The target is dihydroneopterin aldolase from Caballeronia fortuita.

Target sequence: MDIVYIEGLTGETVVGIDKSELHDPQTVRMSLAIGVATLRACATDRIEDTINYAAVREAIHVLLASHGVQLLEALAERIAQMVIADFGAQWVRVVLAKPAKFDDVDAVGVVIERRRRGANRDLGWIGRGYVVG

Starting minibinder sequence: MKLSKPLKELIRVLKNNLKRLVERPETYKNKEEQERGFGRIGVAAKYLAKKIPELAKLYEIYKKFKEEGRFDNAKEVAKEILKELEKFIEKQ

No experiment stands behind the structures or binding outcomes described here; all are computed predictions.

## Design 1: K31E

Is the K31E variant predicted to bind the target more tightly than the starting binder? No, predicted binding is essentially unchanged. Neither lysine nor glutamate at this helix 2 position keeps steady contact with the target. Contacts appear elsewhere, including a hydrogen bond from binder Glu35 to target His23, without evident benefit. The starting binder remains the current lead.

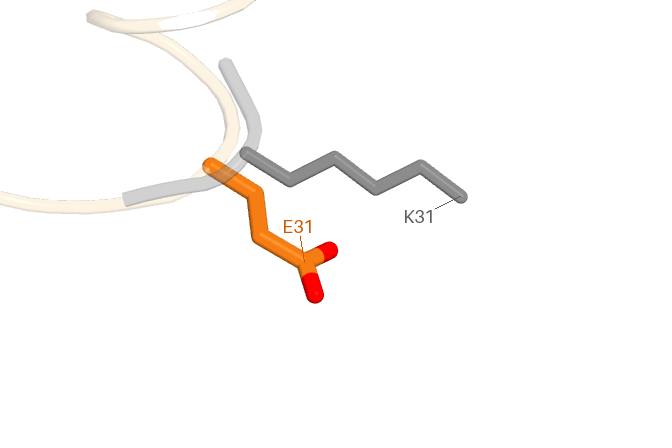
K31E, with the old side chain gray and the new one orange; target residues, blue in other close-ups, are too distant to appear. Throughout, dashed lines are the polar contacts of just the one model drawn; some don't hold up in repeat predictions, and the text doesn't count them.

## Design 2: G39A

Could G39A give the binder a tighter hold on the target? Yes, the modelled hold is tighter. Gly39, in helix 2, only grazes target Val14, His23 and Pro25, whereas alanine rests against Val14. The added methyl group may fill a small gap, and alanine also favors a helix more than glycine does. This design becomes the current lead.

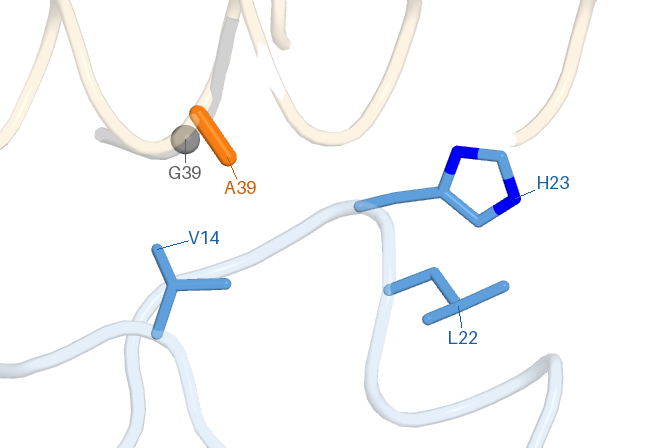
G39A beside target Val14, Leu22 and His23.

## Design 3: R36I

Does R36I help, hurt or make no difference? It is predicted to be neutral. In helix 2, Arg36 lies against target Val14, while isoleucine meets target Leu22 instead. Binder Ala39 also loses its Val14 contact. Trading one nonpolar contact for another may roughly balance out, and the substitution is not kept.

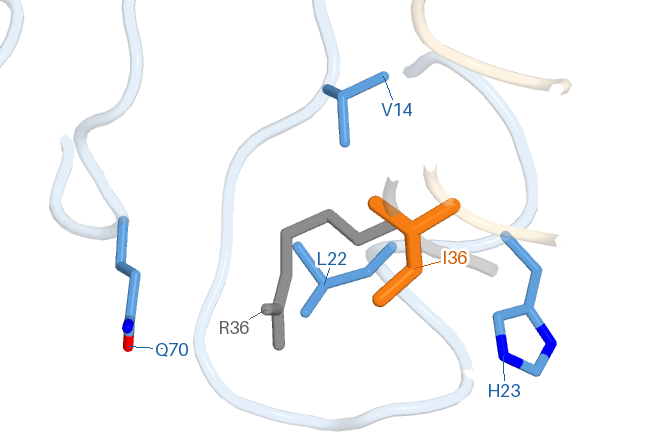
R36I with target Val14, Leu22, His23 and Gln70.

## Design 4: K5R, R36F and Y47N

Do K5R, R36F and Y47N together improve affinity? No, predicted affinity drops sharply. Arg5 in helix 1 gains a salt bridge to target Asp86, and Phe36 reaches target Leu22 as well as Val14. However, replacing Tyr47 in helix 2 exchanges an aromatic contact with target His61 for asparagine against Ala65, and binder Ser4 and Leu7 release target Glu58. Those losses may outweigh the gains, though no single substitution can be blamed.

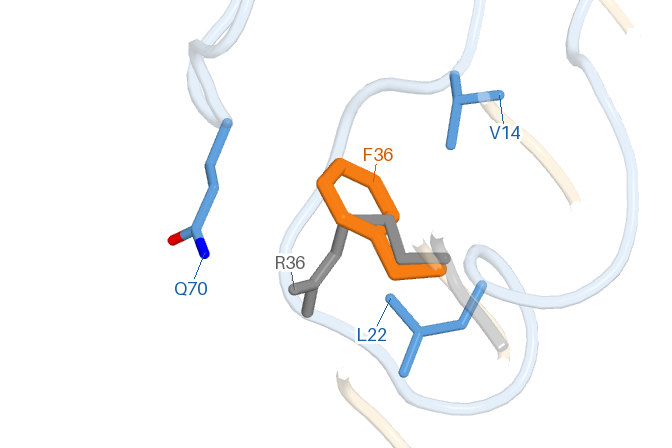
R36F with target Val14, Leu22 and Gln70.

## Design 5: N17D

Does the N17D variant bind more tightly than the current lead? Yes, it is predicted to bind more tightly. Position 17, in helix 1, has no lasting target contact before or after, and binder Ala39 and Arg40 lose their packing against target Val14 and Gly68, respectively. The contacts do not explain the gain. N17D joins G39A in the current lead.

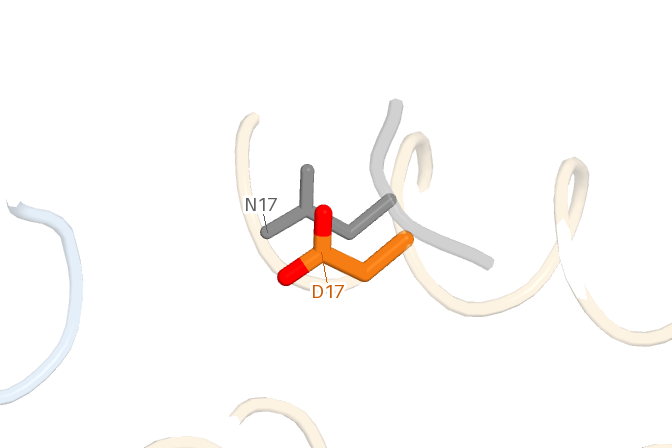
N17D, with no target residue near enough to draw.

## Design 6: R36H and K66Y

Could R36H with K66Y tighten the binder's hold? No, the computed hold is looser. Arg36 leans on target Leu22 in the current lead; histidine hydrogen-bonds to that residue's backbone and touches Val14. In helix 3, Tyr66 preserves lysine's hydrogen bond to the target His23 backbone but cannot form its salt bridge with Asp24. The missing charge pair is one possible cause.

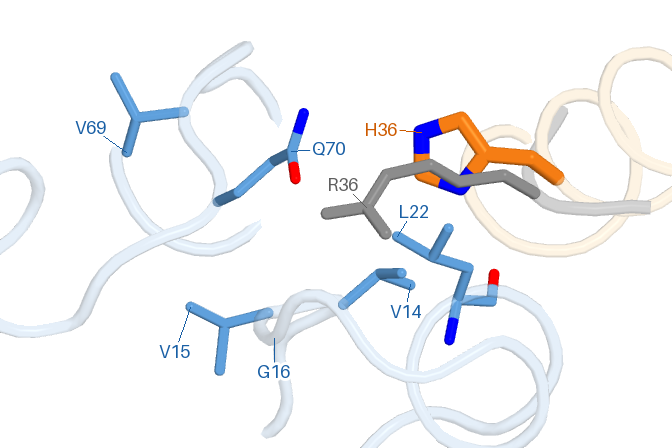
R36H among target Val14, Val15, Gly16, Leu22, Val69 and Gln70.

## Design 7: V13E and A39G

Is the pair V13E and A39G helpful, harmful or neutral? Harmful, according to the prediction. Glu13 in helix 1 sits against target Ser66 as valine did, while position 39 only skims the target with either residue. Binder Arg40 loses its hydrogen bond to the target His67 backbone. Undoing the earlier alanine gain plausibly costs something, but the new charge at position 13 may too.

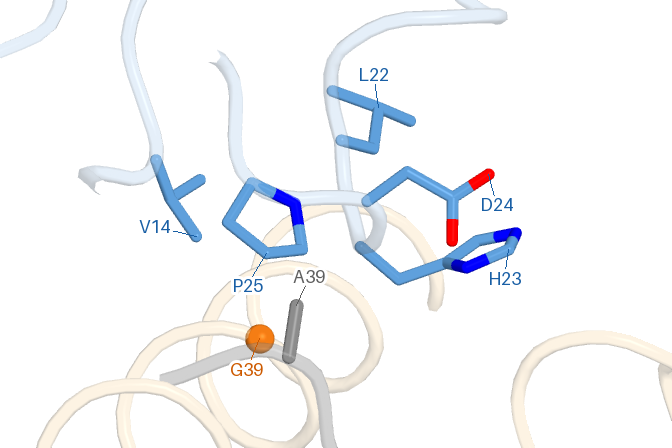
A39G near target Val14, Leu22, His23, Asp24 and Pro25.

## Design 8: L10T

Does L10T improve the binder's affinity for the target? No, computed affinity falls steeply. Leu10 in helix 1 nestles against Val62 and Ala65 on a target helix. The shorter, more polar threonine scarcely reaches them, and binder Leu7 loses contact with target Glu58. This lone substitution suggests that the patch needs a sizeable hydrophobic partner.

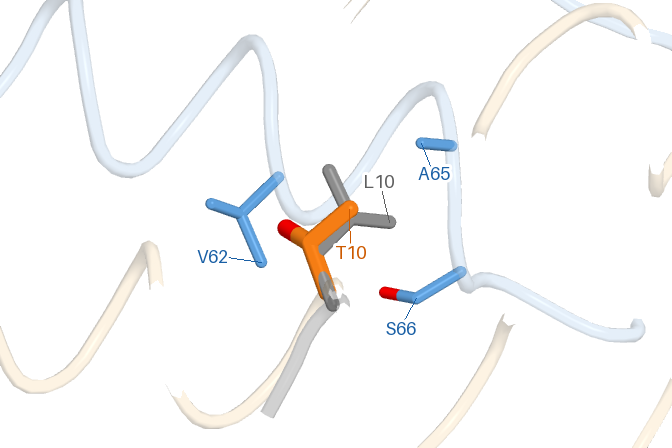
L10T opposite target Val62, Ala65 and Ser66.

## Design 9: A39S, R40Y and K46E

With A39S, R40Y and K46E, does the binder bind more tightly than the current lead? No, predicted binding is weaker. All three lie in helix 2. Ser39 adds a hydrogen bond to the target His23 backbone. Tyr40 replaces arginine's bond to the target His67 backbone with bonds to His67 and the Gly68 backbone, and touches Val14, Ala65 and Ser66.

Glu46, however, gives up lysine's salt bridge with target Glu12 and brings a like charge near it. That may outweigh the added contacts, although the effects cannot be separated here.

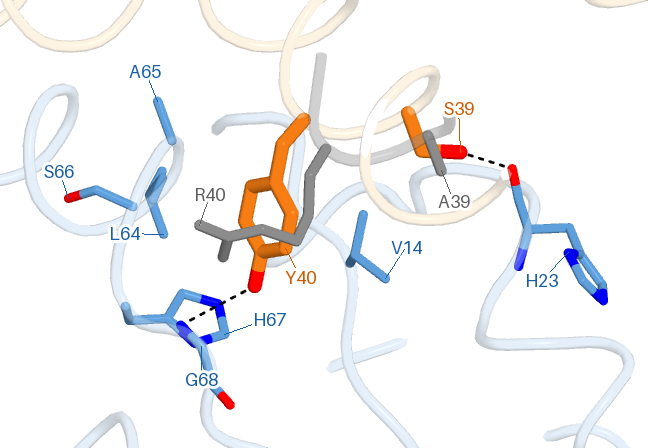
R40Y and A39S with target Val14, His23, Leu64, Ala65, Ser66, His67 and Gly68.

## Design 10: R40S

Could R40S give a firmer hold on the target? No, the predicted hold is much looser. Arg40 reaches from helix 2 to hydrogen-bond with the backbone of His67 in a target loop. Serine loses that bond and merely brushes target Val14 and Ala65, so it is probably too short to span the gap.

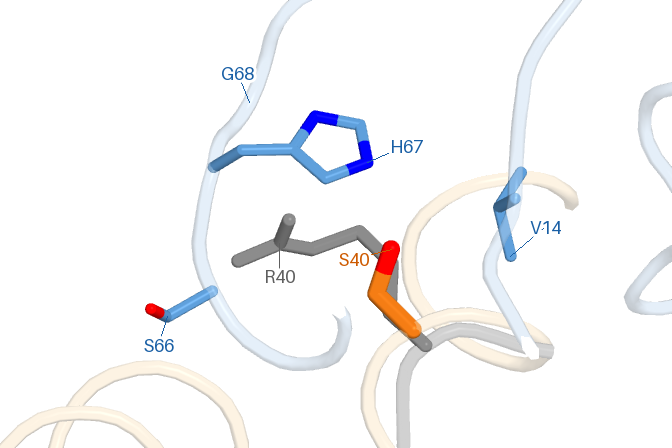
R40S with target Val14, Ser66, His67 and Gly68.

## Design 11: L7Y, A44S and K46D

Do L7Y, A44S and K46D help, hurt or change little? They hurt predicted binding badly. Tyr7 in helix 1 retains leucine's contact with target Glu58, and Ser44 in helix 2, like alanine, hardly meets target Ala65. Asp46 loses the salt bridge to target Glu12, while binder Pro6 and Leu10 slip off target Ala59 and Val62, respectively. Both the charge reversal and disturbed helix 1 packing could contribute.

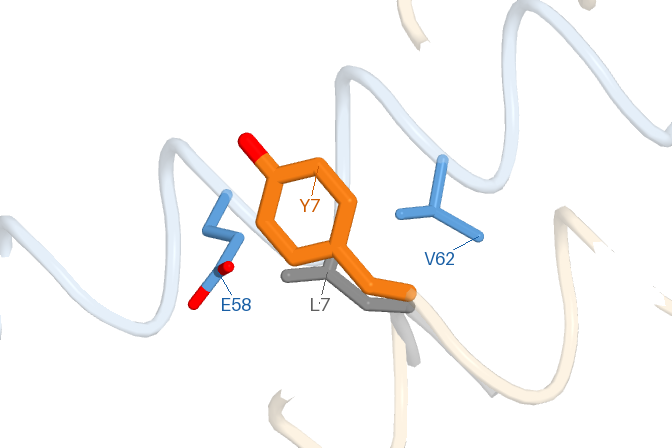
L7Y beside target Glu58 and Val62.

## Design 12: V13Q

Does V13Q raise affinity for the target? No, modelled affinity drops. Glutamine keeps valine's contact with target Ser66 and adds a hydrogen bond to the Ala65 backbone, so the contacts alone do not explain the decline. Confining a flexible polar side chain may cost more than the bond repays, which would also fit the design containing V13E.

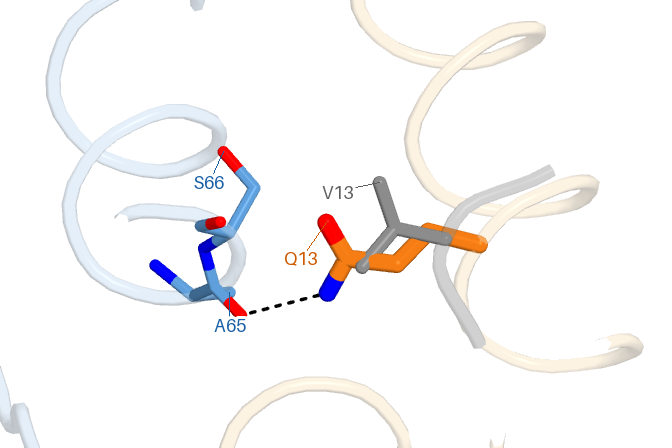
V13Q beside target Ala65 and Ser66.

## Design 13: P6K and L7I

Does the variant carrying P6K and L7I bind more tightly than the current lead? Yes, tighter binding is predicted. In helix 1, Lys6 preserves proline's contacts with target Ala59 and Val62 and adds a salt bridge to Asp86. Ile7 meets target Glu58 as leucine did. Adding a charge pair without sacrificing packing is a plausible explanation, though neither substitution is tested alone. Both enter the current lead.

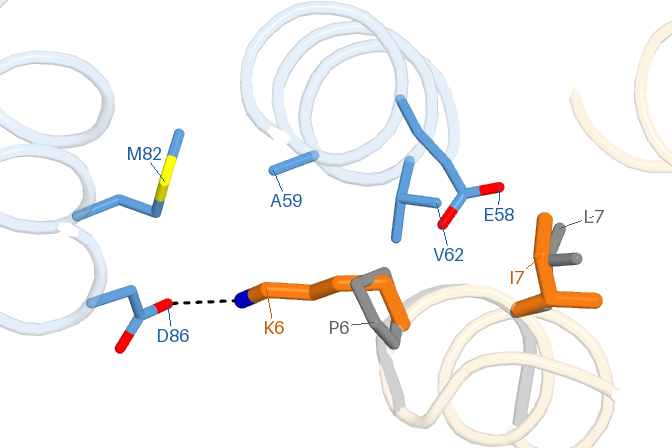
P6K and L7I with target Glu58, Ala59, Val62, Met82 and Asp86.

## Design 14: K31E and Y59W

Could K31E and Y59W strengthen the hold? No, a looser hold is predicted. Neither position 31 nor position 59, in helix 3, steadily touches the target before or after. Yet binder Arg36, Arg40 and Lys66 lose their hydrogen bonds to the target backbone at Val69, His67 and His23. Since K31E was neutral on the starting binder, the bulky tryptophan is the likelier cause, perhaps by shifting the helices.

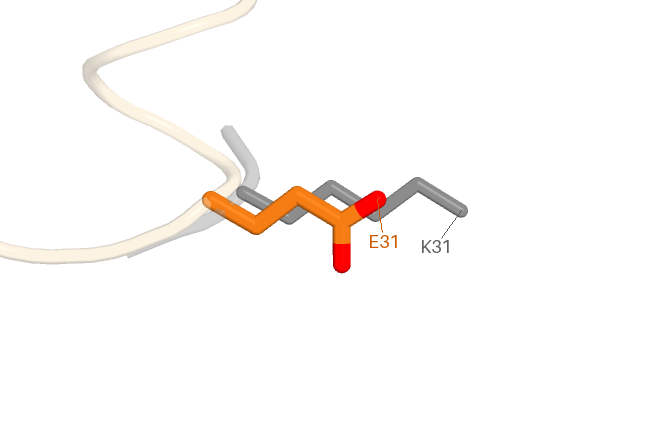
K31E, with no target residue within drawing range.

## Design 15: K31E, G37N and F38T

Are K31E, G37N and F38T together helpful, harmful or neutral? They are predicted to help. None of these helix 2 positions has a steady target contact with either its old or its new residue. Elsewhere, binder Arg36 trades the target Val69 backbone for a hydrogen bond and packing with Gln70. Binder Arg40 gains contact with target Ala65, while binder Lys66 releases target His23 and Asp24.

The benefit may be indirect, through how helix 2 sits, and cannot be assigned to one substitution. All three pass into the current lead.

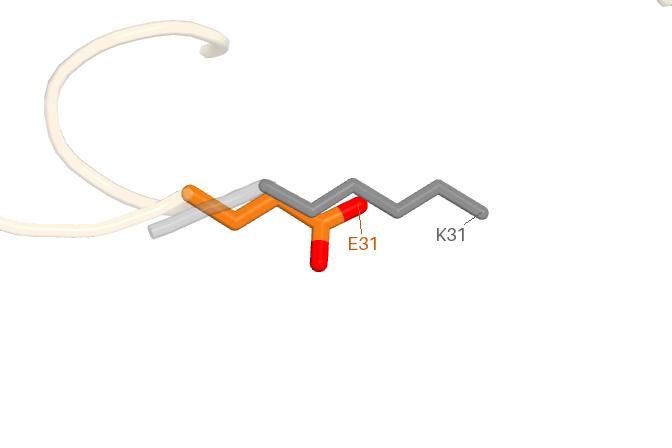
The K31E site, with no target residue close enough to show.

## Design 16: A44L

Does A44L improve affinity for the target? No, predicted affinity drops greatly. Ala44 only grazes target Ala65, and leucine makes fuller contact with it. Binder Arg36 gains a bond to the target Gly16 backbone but leaves Val14, while binder Ile7 and Glu35 lose their packing with target Glu58 and hydrogen bond to target His23, respectively. The larger side chain may wedge the surfaces out of alignment.

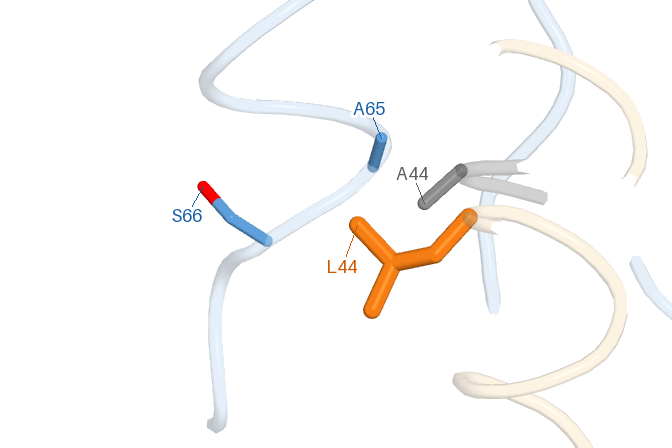
A44L next to target Ala65 and Ser66.

## Design 17: K46P

Does the K46P variant bind more tightly than the current lead? No, computed binding is weaker. Proline makes no lasting target contact, so the salt bridge with target Glu12 disappears, although binder Val43 now touches target Glu12 and Thr13. Proline may distort helix 2, but the lost charge pair is common to every replacement of Lys46.

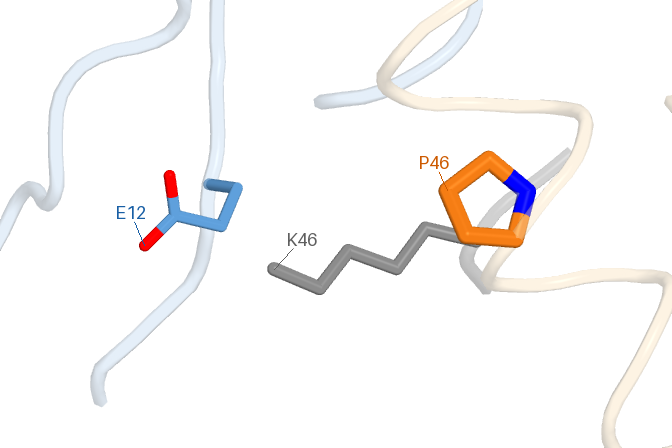
K46P beside target Glu12.

## What the predictions favor

The best overall is design 15, with predicted binding far better than the start. It carries P6K, L7I, N17D, K31E, G37N, F38T and G39A.

Final sequence: MKLSKKIKELIRVLKNDLKRLVERPETYKNEEEQERNTARIGVAAKYLAKKIPELAKLYEIYKKFKEEGRFDNAKEVAKEILKELEKFIEKQ

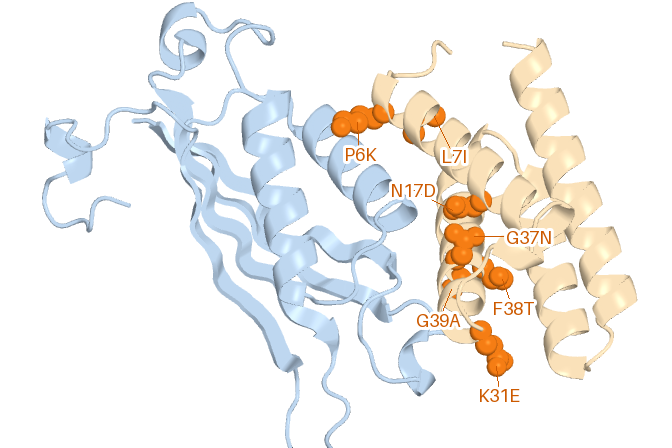
The final complex, with the target pale blue, the binder pale orange and side chains that differ from the start as orange spheres.

In binder helix 1, the predictions favor a substantial hydrophobic residue, Leu10, against target Val62 and Ala65, and compact Val13 against target Ser66. Lys6 and Ile7 are favored as a pair, reaching target Asp86 and Glu58, while nearby binder Ser4 hydrogen-bonds to Glu58.

In helix 2, they favor a long hydrogen-bond donor, Arg40, for the target backbone around His67, and a positive charge, Lys46, for target Glu12. Alanine suits positions 39 and 44. Binder Val43 covers target Pro25 and Ala65, and binder Tyr47 meets target His61, though neither is tested alone. Position 36 faces target Val14, Leu22 and Gln70 and tolerates isoleucine in place of arginine. Positions without direct contact also matter, as Asp17 shows.

The predictions argue against short polar residues at binder positions 10 and 40, long polar ones at 13, added bulk at 44, and losing the positive charge at 46. Extra contacts alone are a poor guide, since several designs gain them and still lose predicted affinity.